# Tuning a minibinder against a zinc-ribbon domain-containing protein

The target is a zinc-ribbon domain-containing protein from Feifania hominis.

Target sequence: MGLSGDIMNKVKKATETATQKVGELTESAKLNMEISAVESDINDLYRELGRAVYFAAKTSDSIFDPAELIGKIDGKTDRLVELKAQQDDRRGLKTCAACGKRTDAENEFCPACGKKLD

Starting binder: AKIIKELIEIFNKFHLALRQFYYFLKYFPKKAKKNPKGKKIYKKFKEKYEKFKEIFYEFKEALKELIEA

Co-folded model of the target and the binder:
Amino acid sequence: MGLSGDIMNKVKKATETATQKVGELTESAKLNMEISAVESDINDLYRELGRAVYFAAKTSDSIFDPAELIGKIDGKTDRLVELKAQQDDRRGLKTCAACGKRTDAENEFCPACGKKLD
Amino acid sequence: AKIIKELIEIFNKFHLALRQFYYFLKYFPKKAKKNPKGKKIYKKFKEKYEKFKEIFYEFKEALKELIEA
Repeated sequence: MGLSGDIMNKVKKATETATQKVGELTESAKLNMEISAVESDINDLYRELGRAVYFAAKTSDSIFDPAELIGKIDGKTDRLVELKAQQDDRRGLKTCAACGKRTDAENEFCPACGKKLD
Repeated sequence: AKIIKELIEIFNKFHLALRQFYYFLKYFPKKAKKNPKGKKIYKKFKEKYEKFKEIFYEFKEALKELIEA
């Protein structure tokens, strides 16, 4: 019935650590969920734009204007950039401008392509 | 007595954290899973949830035994 004070303190510390990790996983899941949702939105908008262009061509609709759809895509793309920057910040990462691969923010050179980072 | 009170407080915090995580997994939107990467990510988070749920139940049982002594 009694646990030693040493064992109880180890259980306390392990449980506090697990609780903190679950909280971090919850925040990571939120961010990944939003990124994935925005990526899906962009893909849907590309398909909508493609369908609209196809129908305009087939019906000789010379008044079709893609500007609204393009504006929506640009807005979603800007949001995606923001979210990926938040993700990089949480992970201590940065994106190589030359090849687009993510790498440790502390690296001086991209391990994928060898170009200088920043 | 003091350490038991601390363990009960930690039990409650862990329980809350797991409930919040569970609700995010339950309401992980179809739109986010539509992306193949999103489905992979969901599965990975679900696996991590199951591991922490096991730890929670082990802690709960240990705490019940301590309180009953």

All structures and effects on binding described here come from computation, not experiment.

## Design 1: L18I, F21L, F24L, A32L

The baseline, the best design so far, is initially the starting binder. Its Leu18 touches the target's Val22; Phe21 touches Val22, Leu25 and Thr26; Phe24 touches Thr26 and Lys30; and Ala32 touches Met33, Ser36 and Ala37. Do these swaps improve, impair or maintain predicted binding?

Result: They likely impair it severely. No reliable complex emerges. Losing two aromatic rings may matter, but no swap is tested alone.

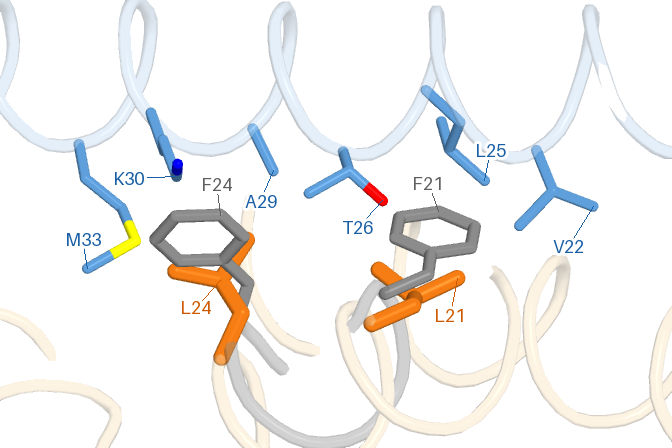
F24L and F21L near target Val22, Leu25, Thr26 and Lys30, with old side chains gray, new ones orange and target residues blue. In every panel, a dashed line is a polar contact in that particular model; some don't hold up in repeat predictions, and the text doesn't count them.

## Design 2: F45I

Phe45, in the binder's third helix, rests on the target's Leu25, Ser28, Ala29 and Asn32. How would you characterise binding with isoleucine there?

Result: Predicted binding is greatly impaired, with no dependable pose. A short, branched side chain probably cannot cover this patch as a flat ring does.

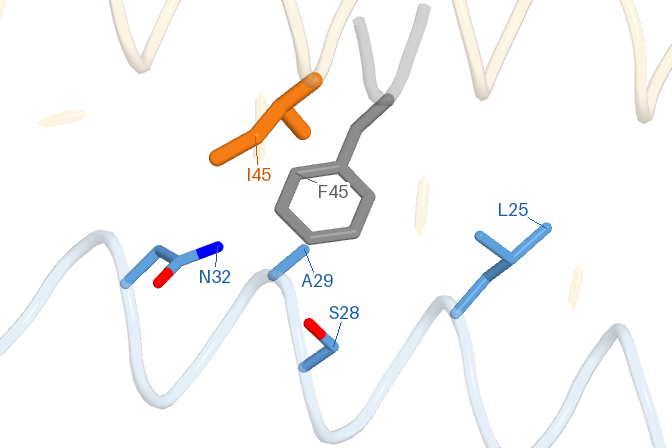
F45I beside target Leu25, Ser28, Ala29 and Asn32.

## Design 3: I4V, I41L

The binder's Ile4 has no consistent target contact, while Ile41 meets the target's Asn32. Is this version a better binder than the baseline?

Result: No, it is predicted to be far poorer, and its placement is uncertain. The contacts do not explain why such mild swaps cost so much.

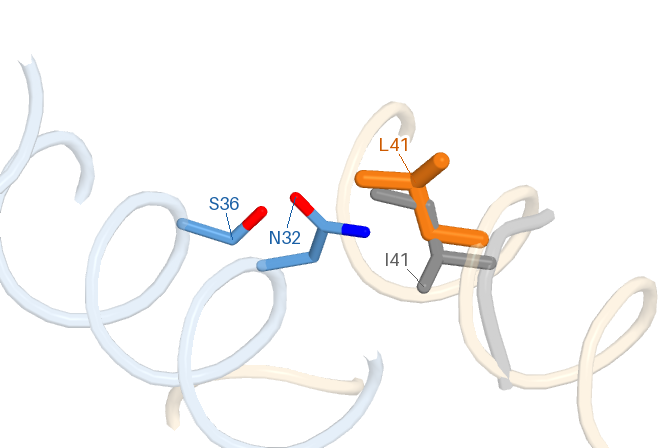
I41L beside target Asn32 and Ser36.

## Design 4: I3Y, F21W, F45M, F59S

The binder's Ile3 touches target Met8 and Asn9, and Phe59 touches Val11 and Thr15. Phe21 and Phe45 both meet target Leu25. Do the swaps enhance binding?

Result: No, predicted binding is sharply diminished. The model finds no convincing arrangement, possibly because three contacting phenylalanines change at once.

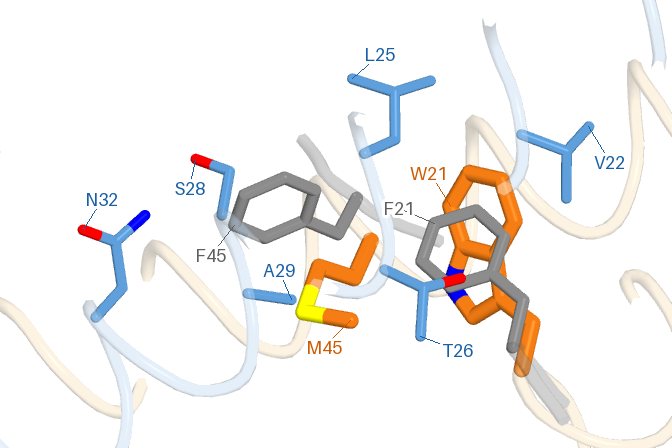
F21W and F45M near target Val22, Leu25 and Ala29.

## Design 5: F21Y

This swap adds a hydroxyl to the first-helix ring that lies against target Val22, Leu25 and Thr26. What is your estimate of its effect?

Result: It likely impairs binding badly, leaving no trustworthy pose. The hydroxyl may be crowded, or buried without a hydrogen-bond partner.

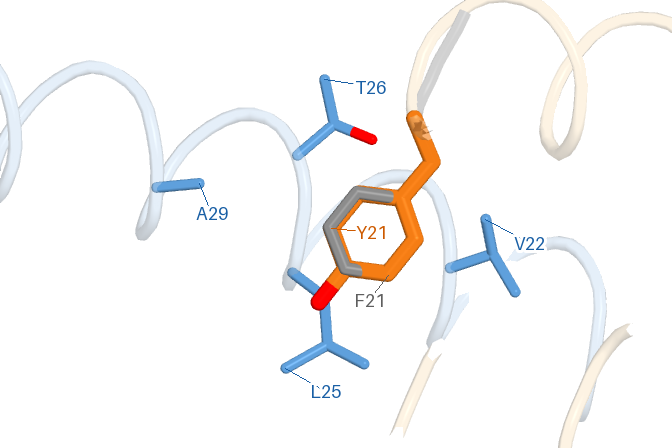
F21Y overlaid on the earlier pose, near target Val22, Leu25 and Thr26.

## Design 6: I4F, F14M, F28E, G38A

The binder's Phe14 covers target Thr15, Ala18 and Thr19, and loop residue Phe28 touches Met33. Gly38 grazes target Ser36, and Ile4 has no regular partner. How does binding fare?

Result: It is heavily impaired in the prediction, which settles on no pose. Lost ring packing or a new charge beside target Met33 could each contribute.

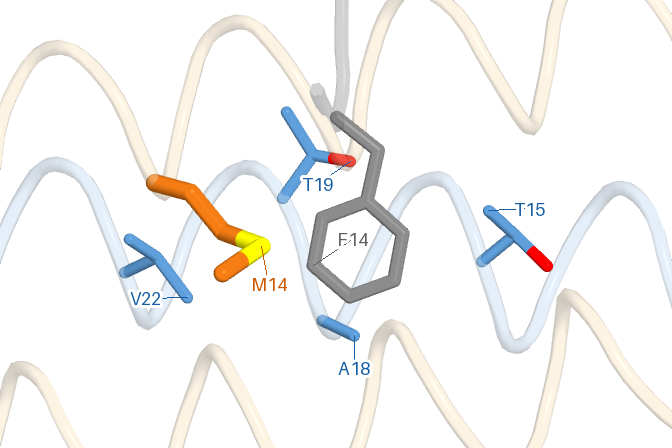
F14M overlaid on the earlier pose, near target Thr15, Ala18 and Thr19.

## Design 7: A62I

Ala62, in the binder's third helix, makes no lasting target contact. Does isoleucine make a better binder?

Result: Yes, it is predicted to be better, and becomes the baseline. Ile62 just reaches target Val11, while the binder's Phe59 trades Val11 for Ala14. The larger nonpolar side chain plausibly fills spare room.

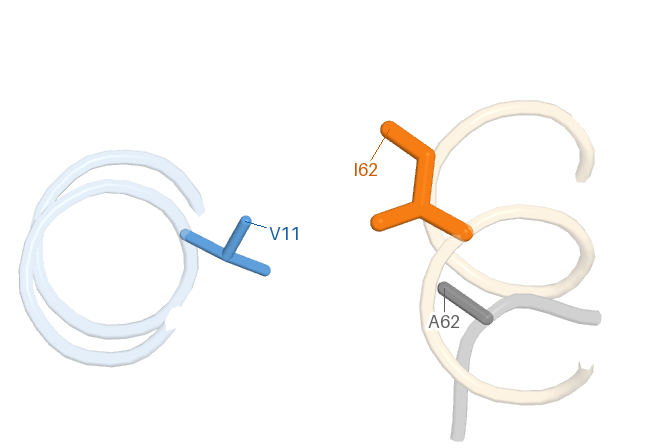
A62I beside target Val11.

## Design 8: F21Y

Tyrosine again replaces Phe21 against target Val22, Leu25 and Thr26, now with Ile62 in the binder. Is binding enhanced?

Result: No, predicted binding is greatly diminished, again without a secure pose. The repeat suggests that this site suits an entirely nonpolar ring.

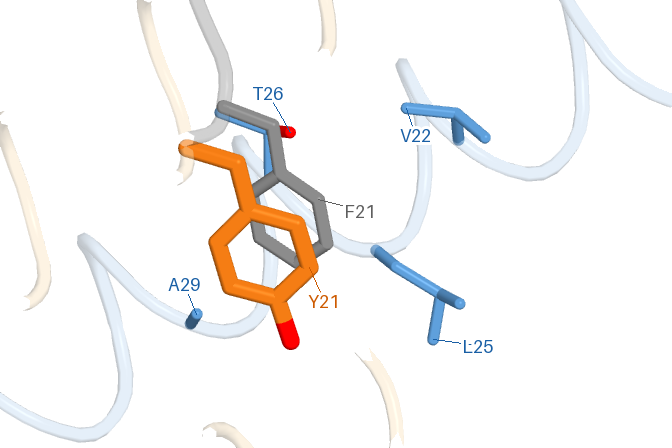
F21Y beside target Val22, Leu25, Thr26 and Ala29.

## Design 9: I10M, A17M

In the binder's first helix, Ile10 contacts target Lys12, Thr15 and Glu16, and Ala17 contacts Val22. Do two methionines improve, impair or maintain binding?

Result: They likely impair it drastically. No credible complex forms. Added bulk at position 17 may hold the helices apart, though neither swap is isolated.

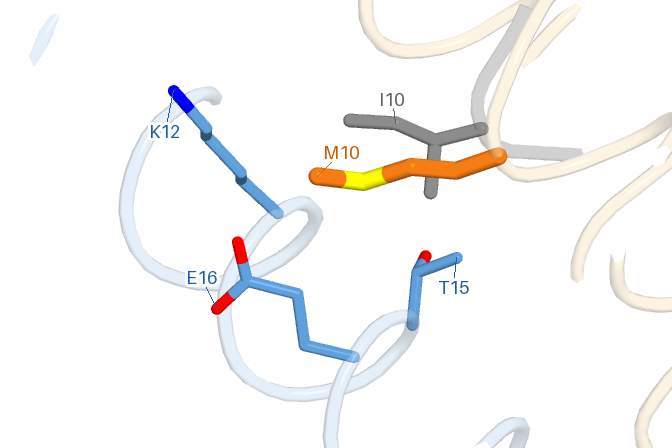
I10M beside target Lys12, Thr15 and Glu16.

## Design 10: I3D, I41K

The binder's Ile3 leans on target Met8, and Ile41 on Asn32. What happens to binding when both become charged?

Result: Predicted binding improves, and both swaps enter the baseline. Asp3 keeps the Met8 contact, and the binder's Ile4 gains one. A hydrogen bond with target Ser36 passes from binder Ala32 to Asn35. Lys41 sits near the target's similarly charged Arg91, so the contacts offer no clear reason for the gain.

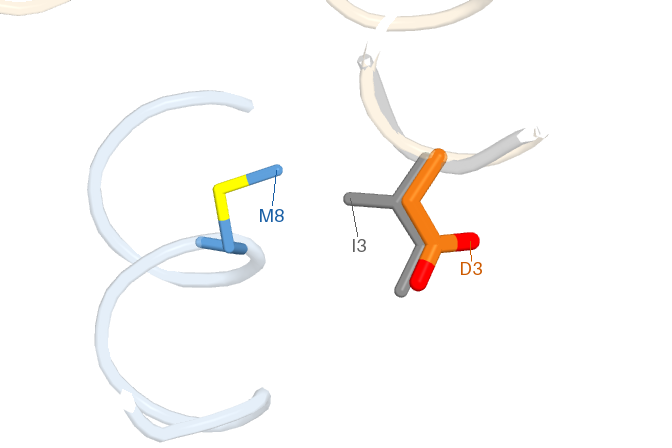
I3D beside target Met8.

## Design 11: F24V, P29M, K34S, K41T

The binder's Phe24 now touches target Ala29, Lys30 and Met33, and Pro29 touches Met33. Lys34 forms a salt bridge with target Asp44 but lies near Arg47, while Lys41 lies near Arg91. Is this a better binder than the baseline?

Result: No, they are predicted to be on par, so the baseline stays. Val24 touches target Thr26, Ala29 and Lys30, and Thr41 reaches Asn32. Met29 and Ser34 make no steady contact, and binder Lys31 loses its salt bridge with target Asp41. New packing and relief from repulsion may offset the lost bridges.

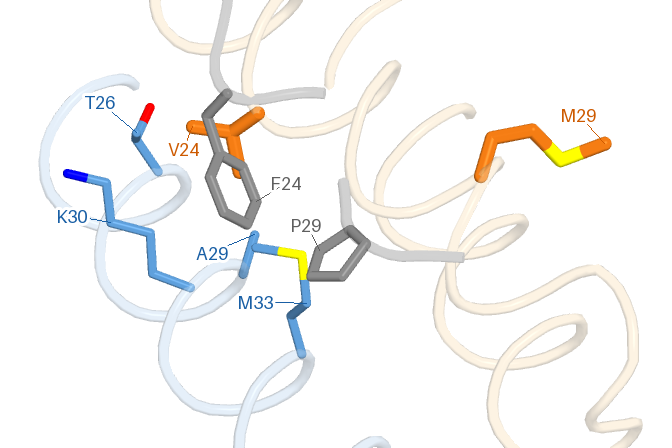
F24V and P29M near target Thr26, Ala29, Lys30 and Met33.

## Design 12: F14M, K37T

The binder's Phe14 sits on target Thr15 and Ala18, while Lys37 only brushes Ser36. Does this pair enhance binding?

Result: No, predicted binding falls steeply, with no well-defined pose. F14M also appears in design 6, which casts suspicion on losing the ring without proving it responsible.

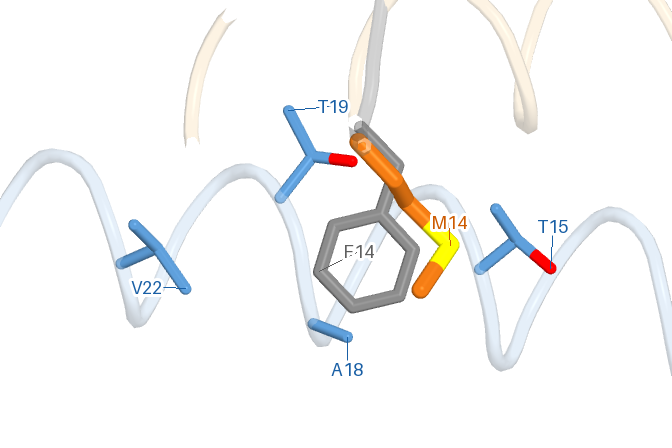
F14M overlaid on the earlier pose, near target Thr15, Ala18 and Thr19.

## Design 13: Q20D

Gln20, in the binder's first helix, has no stable target partner. What would you expect from aspartate?

Result: It likely maintains binding, and is not kept. Asp20 also stays clear of the target, which probably explains the tolerance. Binder Pro29 and Asn35 lose contacts with target Met33 and Ser36 at no evident cost.

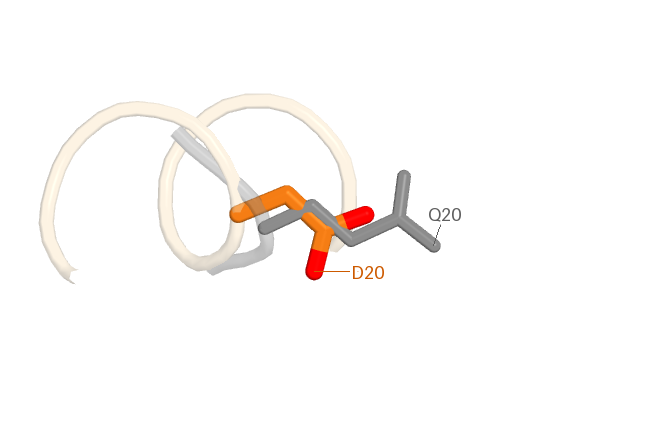
Q20D, with no target residue close enough to draw.

## Design 14: F11H, F28M, F52Y, L66F

The binder's Phe11 touches target Val11 and Thr15; Phe28 touches Met33; Phe52 spans Ala18, Lys21, Val22 and Leu25; and Leu66 touches Met8. How would you characterise the effect?

Result: Predicted binding improves, and all four swaps join the baseline. His11 only skims target Thr15, Met28 and Tyr52 keep their predecessors' partners, and Phe66 adds Ile7. Binder Asp3 gains a salt bridge with target Lys12, although binder Leu18, Pro29 and Asn35 lose contacts. Wider nonpolar packing and the bridge may help, but no single swap can be credited.

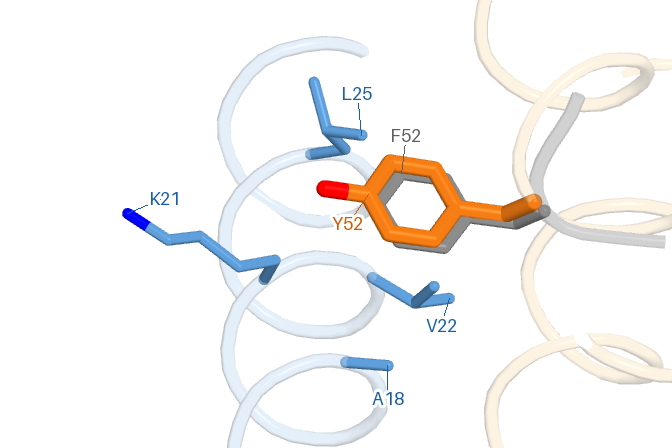
F52Y beside target Ala18, Lys21, Val22 and Leu25.

## Design 15: I10V, F21Y, A32I, Y42F

The binder's Ile10 meets target Lys12, Thr15 and Glu16, and Phe21 meets Val22, Leu25 and Thr26. Ala32 and Tyr42 both touch target Met33. Does this version outdo the baseline?

Result: No, it is predicted to bind far more poorly and cannot be placed reliably. F21Y alone could account for this, so little is learned about the others.

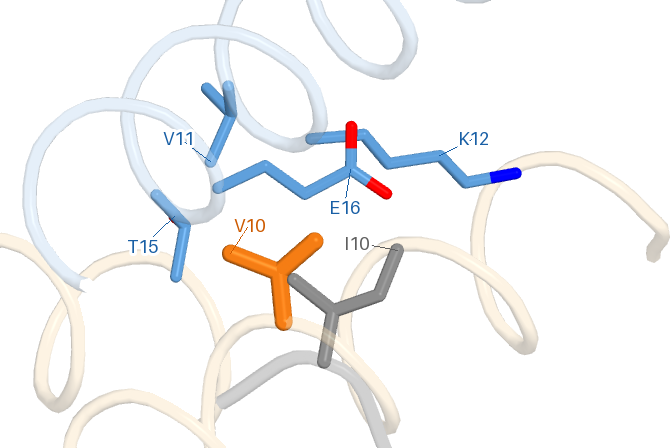
I10V overlaid on the earlier pose, near target Lys12, Thr15 and Glu16.

## Design 16: I10K

Lysine replaces the binder's Ile10 among target Lys12, Thr15 and Glu16. Is binding enhanced?

Result: No, predicted binding is essentially unaltered, and Ile10 stays. Lys10 keeps all three contacts and adds a salt bridge with Glu16, while binder Leu7 reaches target Met8 and Val11. Lysine's carbon chain probably stands in for isoleucine, and an exposed salt bridge often adds little.

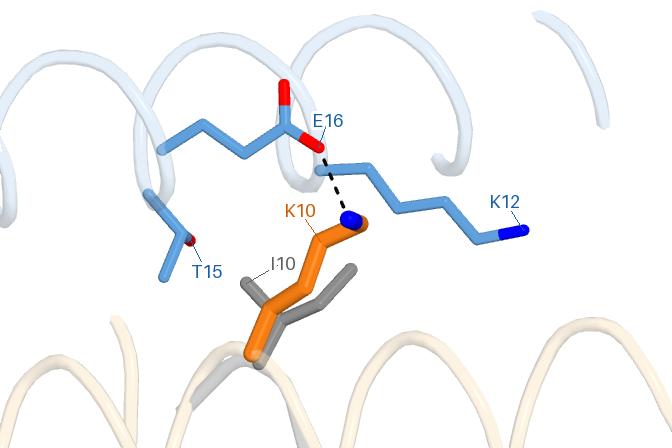
I10K beside target Lys12, Thr15 and Glu16.

## Design 17: I4T, A17I, F24W, K33E

The binder's Ile4 and Lys33 lightly touch target Met8 and Met33, respectively. Ala17 faces target Val22, and Phe24 lies on Ala29, Lys30 and Met33. Do the swaps improve, impair or maintain binding?

Result: They likely impair it severely, and the pose is unresolved. Crowding at position 17 or 24 is plausible but unproven.

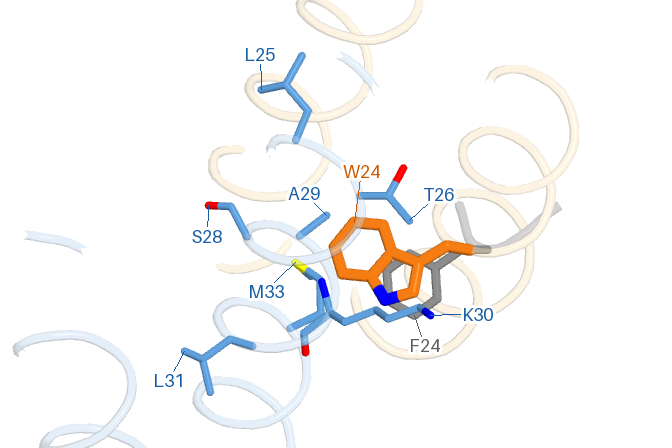
F24W overlaid on the earlier pose, near target Ala29, Lys30 and Met33.

## Design 18: F45Y

The binder's ring against target Leu25, Ser28, Ala29 and Asn32 gains a hydroxyl. How does binding respond?

Result: Predicted binding is greatly impaired, with no reliable complex. Since isoleucine also fares badly, the site seems to need phenylalanine's particular shape and nonpolar tip.

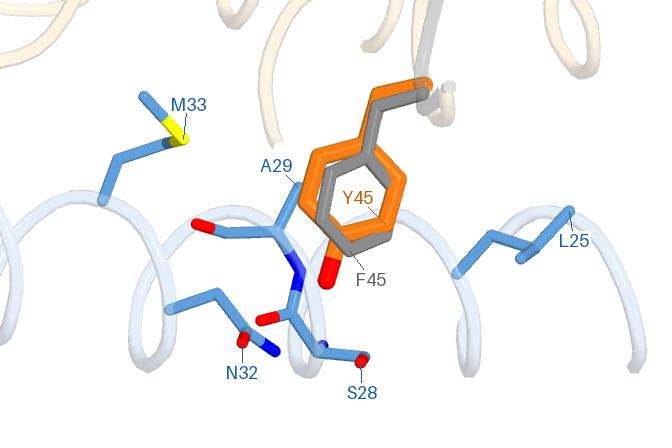
F45Y overlaid on the earlier pose, near target Leu25, Ser28, Ala29 and Asn32.

## Design 19: L7Y, F24W, A32I, F45A

The binder's Leu7 touches target Lys12, Phe24 and Ala32 share Met33, and Phe45 covers Leu25, Ser28, Ala29 and Asn32. Is this a better binder?

Result: No, it is predicted to be much poorer, with no settled pose. Removing the Phe45 ring is a likely contributor, though the three enlargements may also matter.

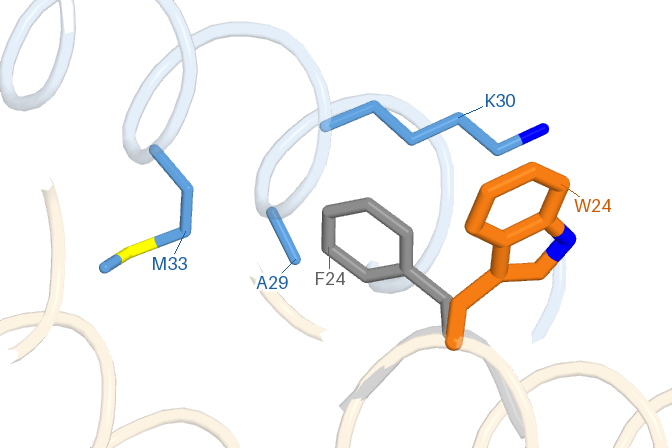
F24W overlaid on the earlier pose, near target Ala29, Lys30 and Met33.

## What this target wants

Design 14 is the best overall, with a confidently modelled interface and far better predicted binding than the start. It carries I3D, F11H, F28M, I41K, F52Y, A62I and L66F.

Its sequence: AKDIKELIEIHNKFHLALRQFYYFLKYMPKKAKKNPKGKKKYKKFKEKYEKYKEIFYEFKEILKEFIEA

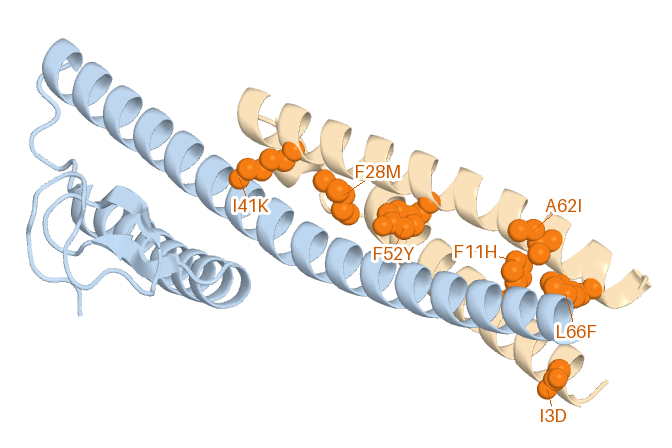
The final complex, with the target pale blue, the binder pale orange and changed side chains as orange spheres.

The predictions favor nonpolar packing along the target's helical face from Ile7 to Met33. The clearest preferences are binder Phe21 and Phe45, both against target Leu25. On less direct evidence, Phe14 and a small residue at binder positions 17 and 32 are worth keeping. Position 52 accommodates phenylalanine or tyrosine. Isoleucine at 62 helps near target Val11, and Phe66 extends the packing to Ile7.

Charges fit at the edges, where binder Asp3 and Glu6 pair with target Lys12, Lys31 with Asp41, and Lys34 with Asp44. Binder positions 10, 20 and 41 also tolerate charge, though an extra salt bridge need not improve predicted binding.

Above all, the predictions favor avoiding tyrosine at binder position 21 or 45, and isoleucine at 45.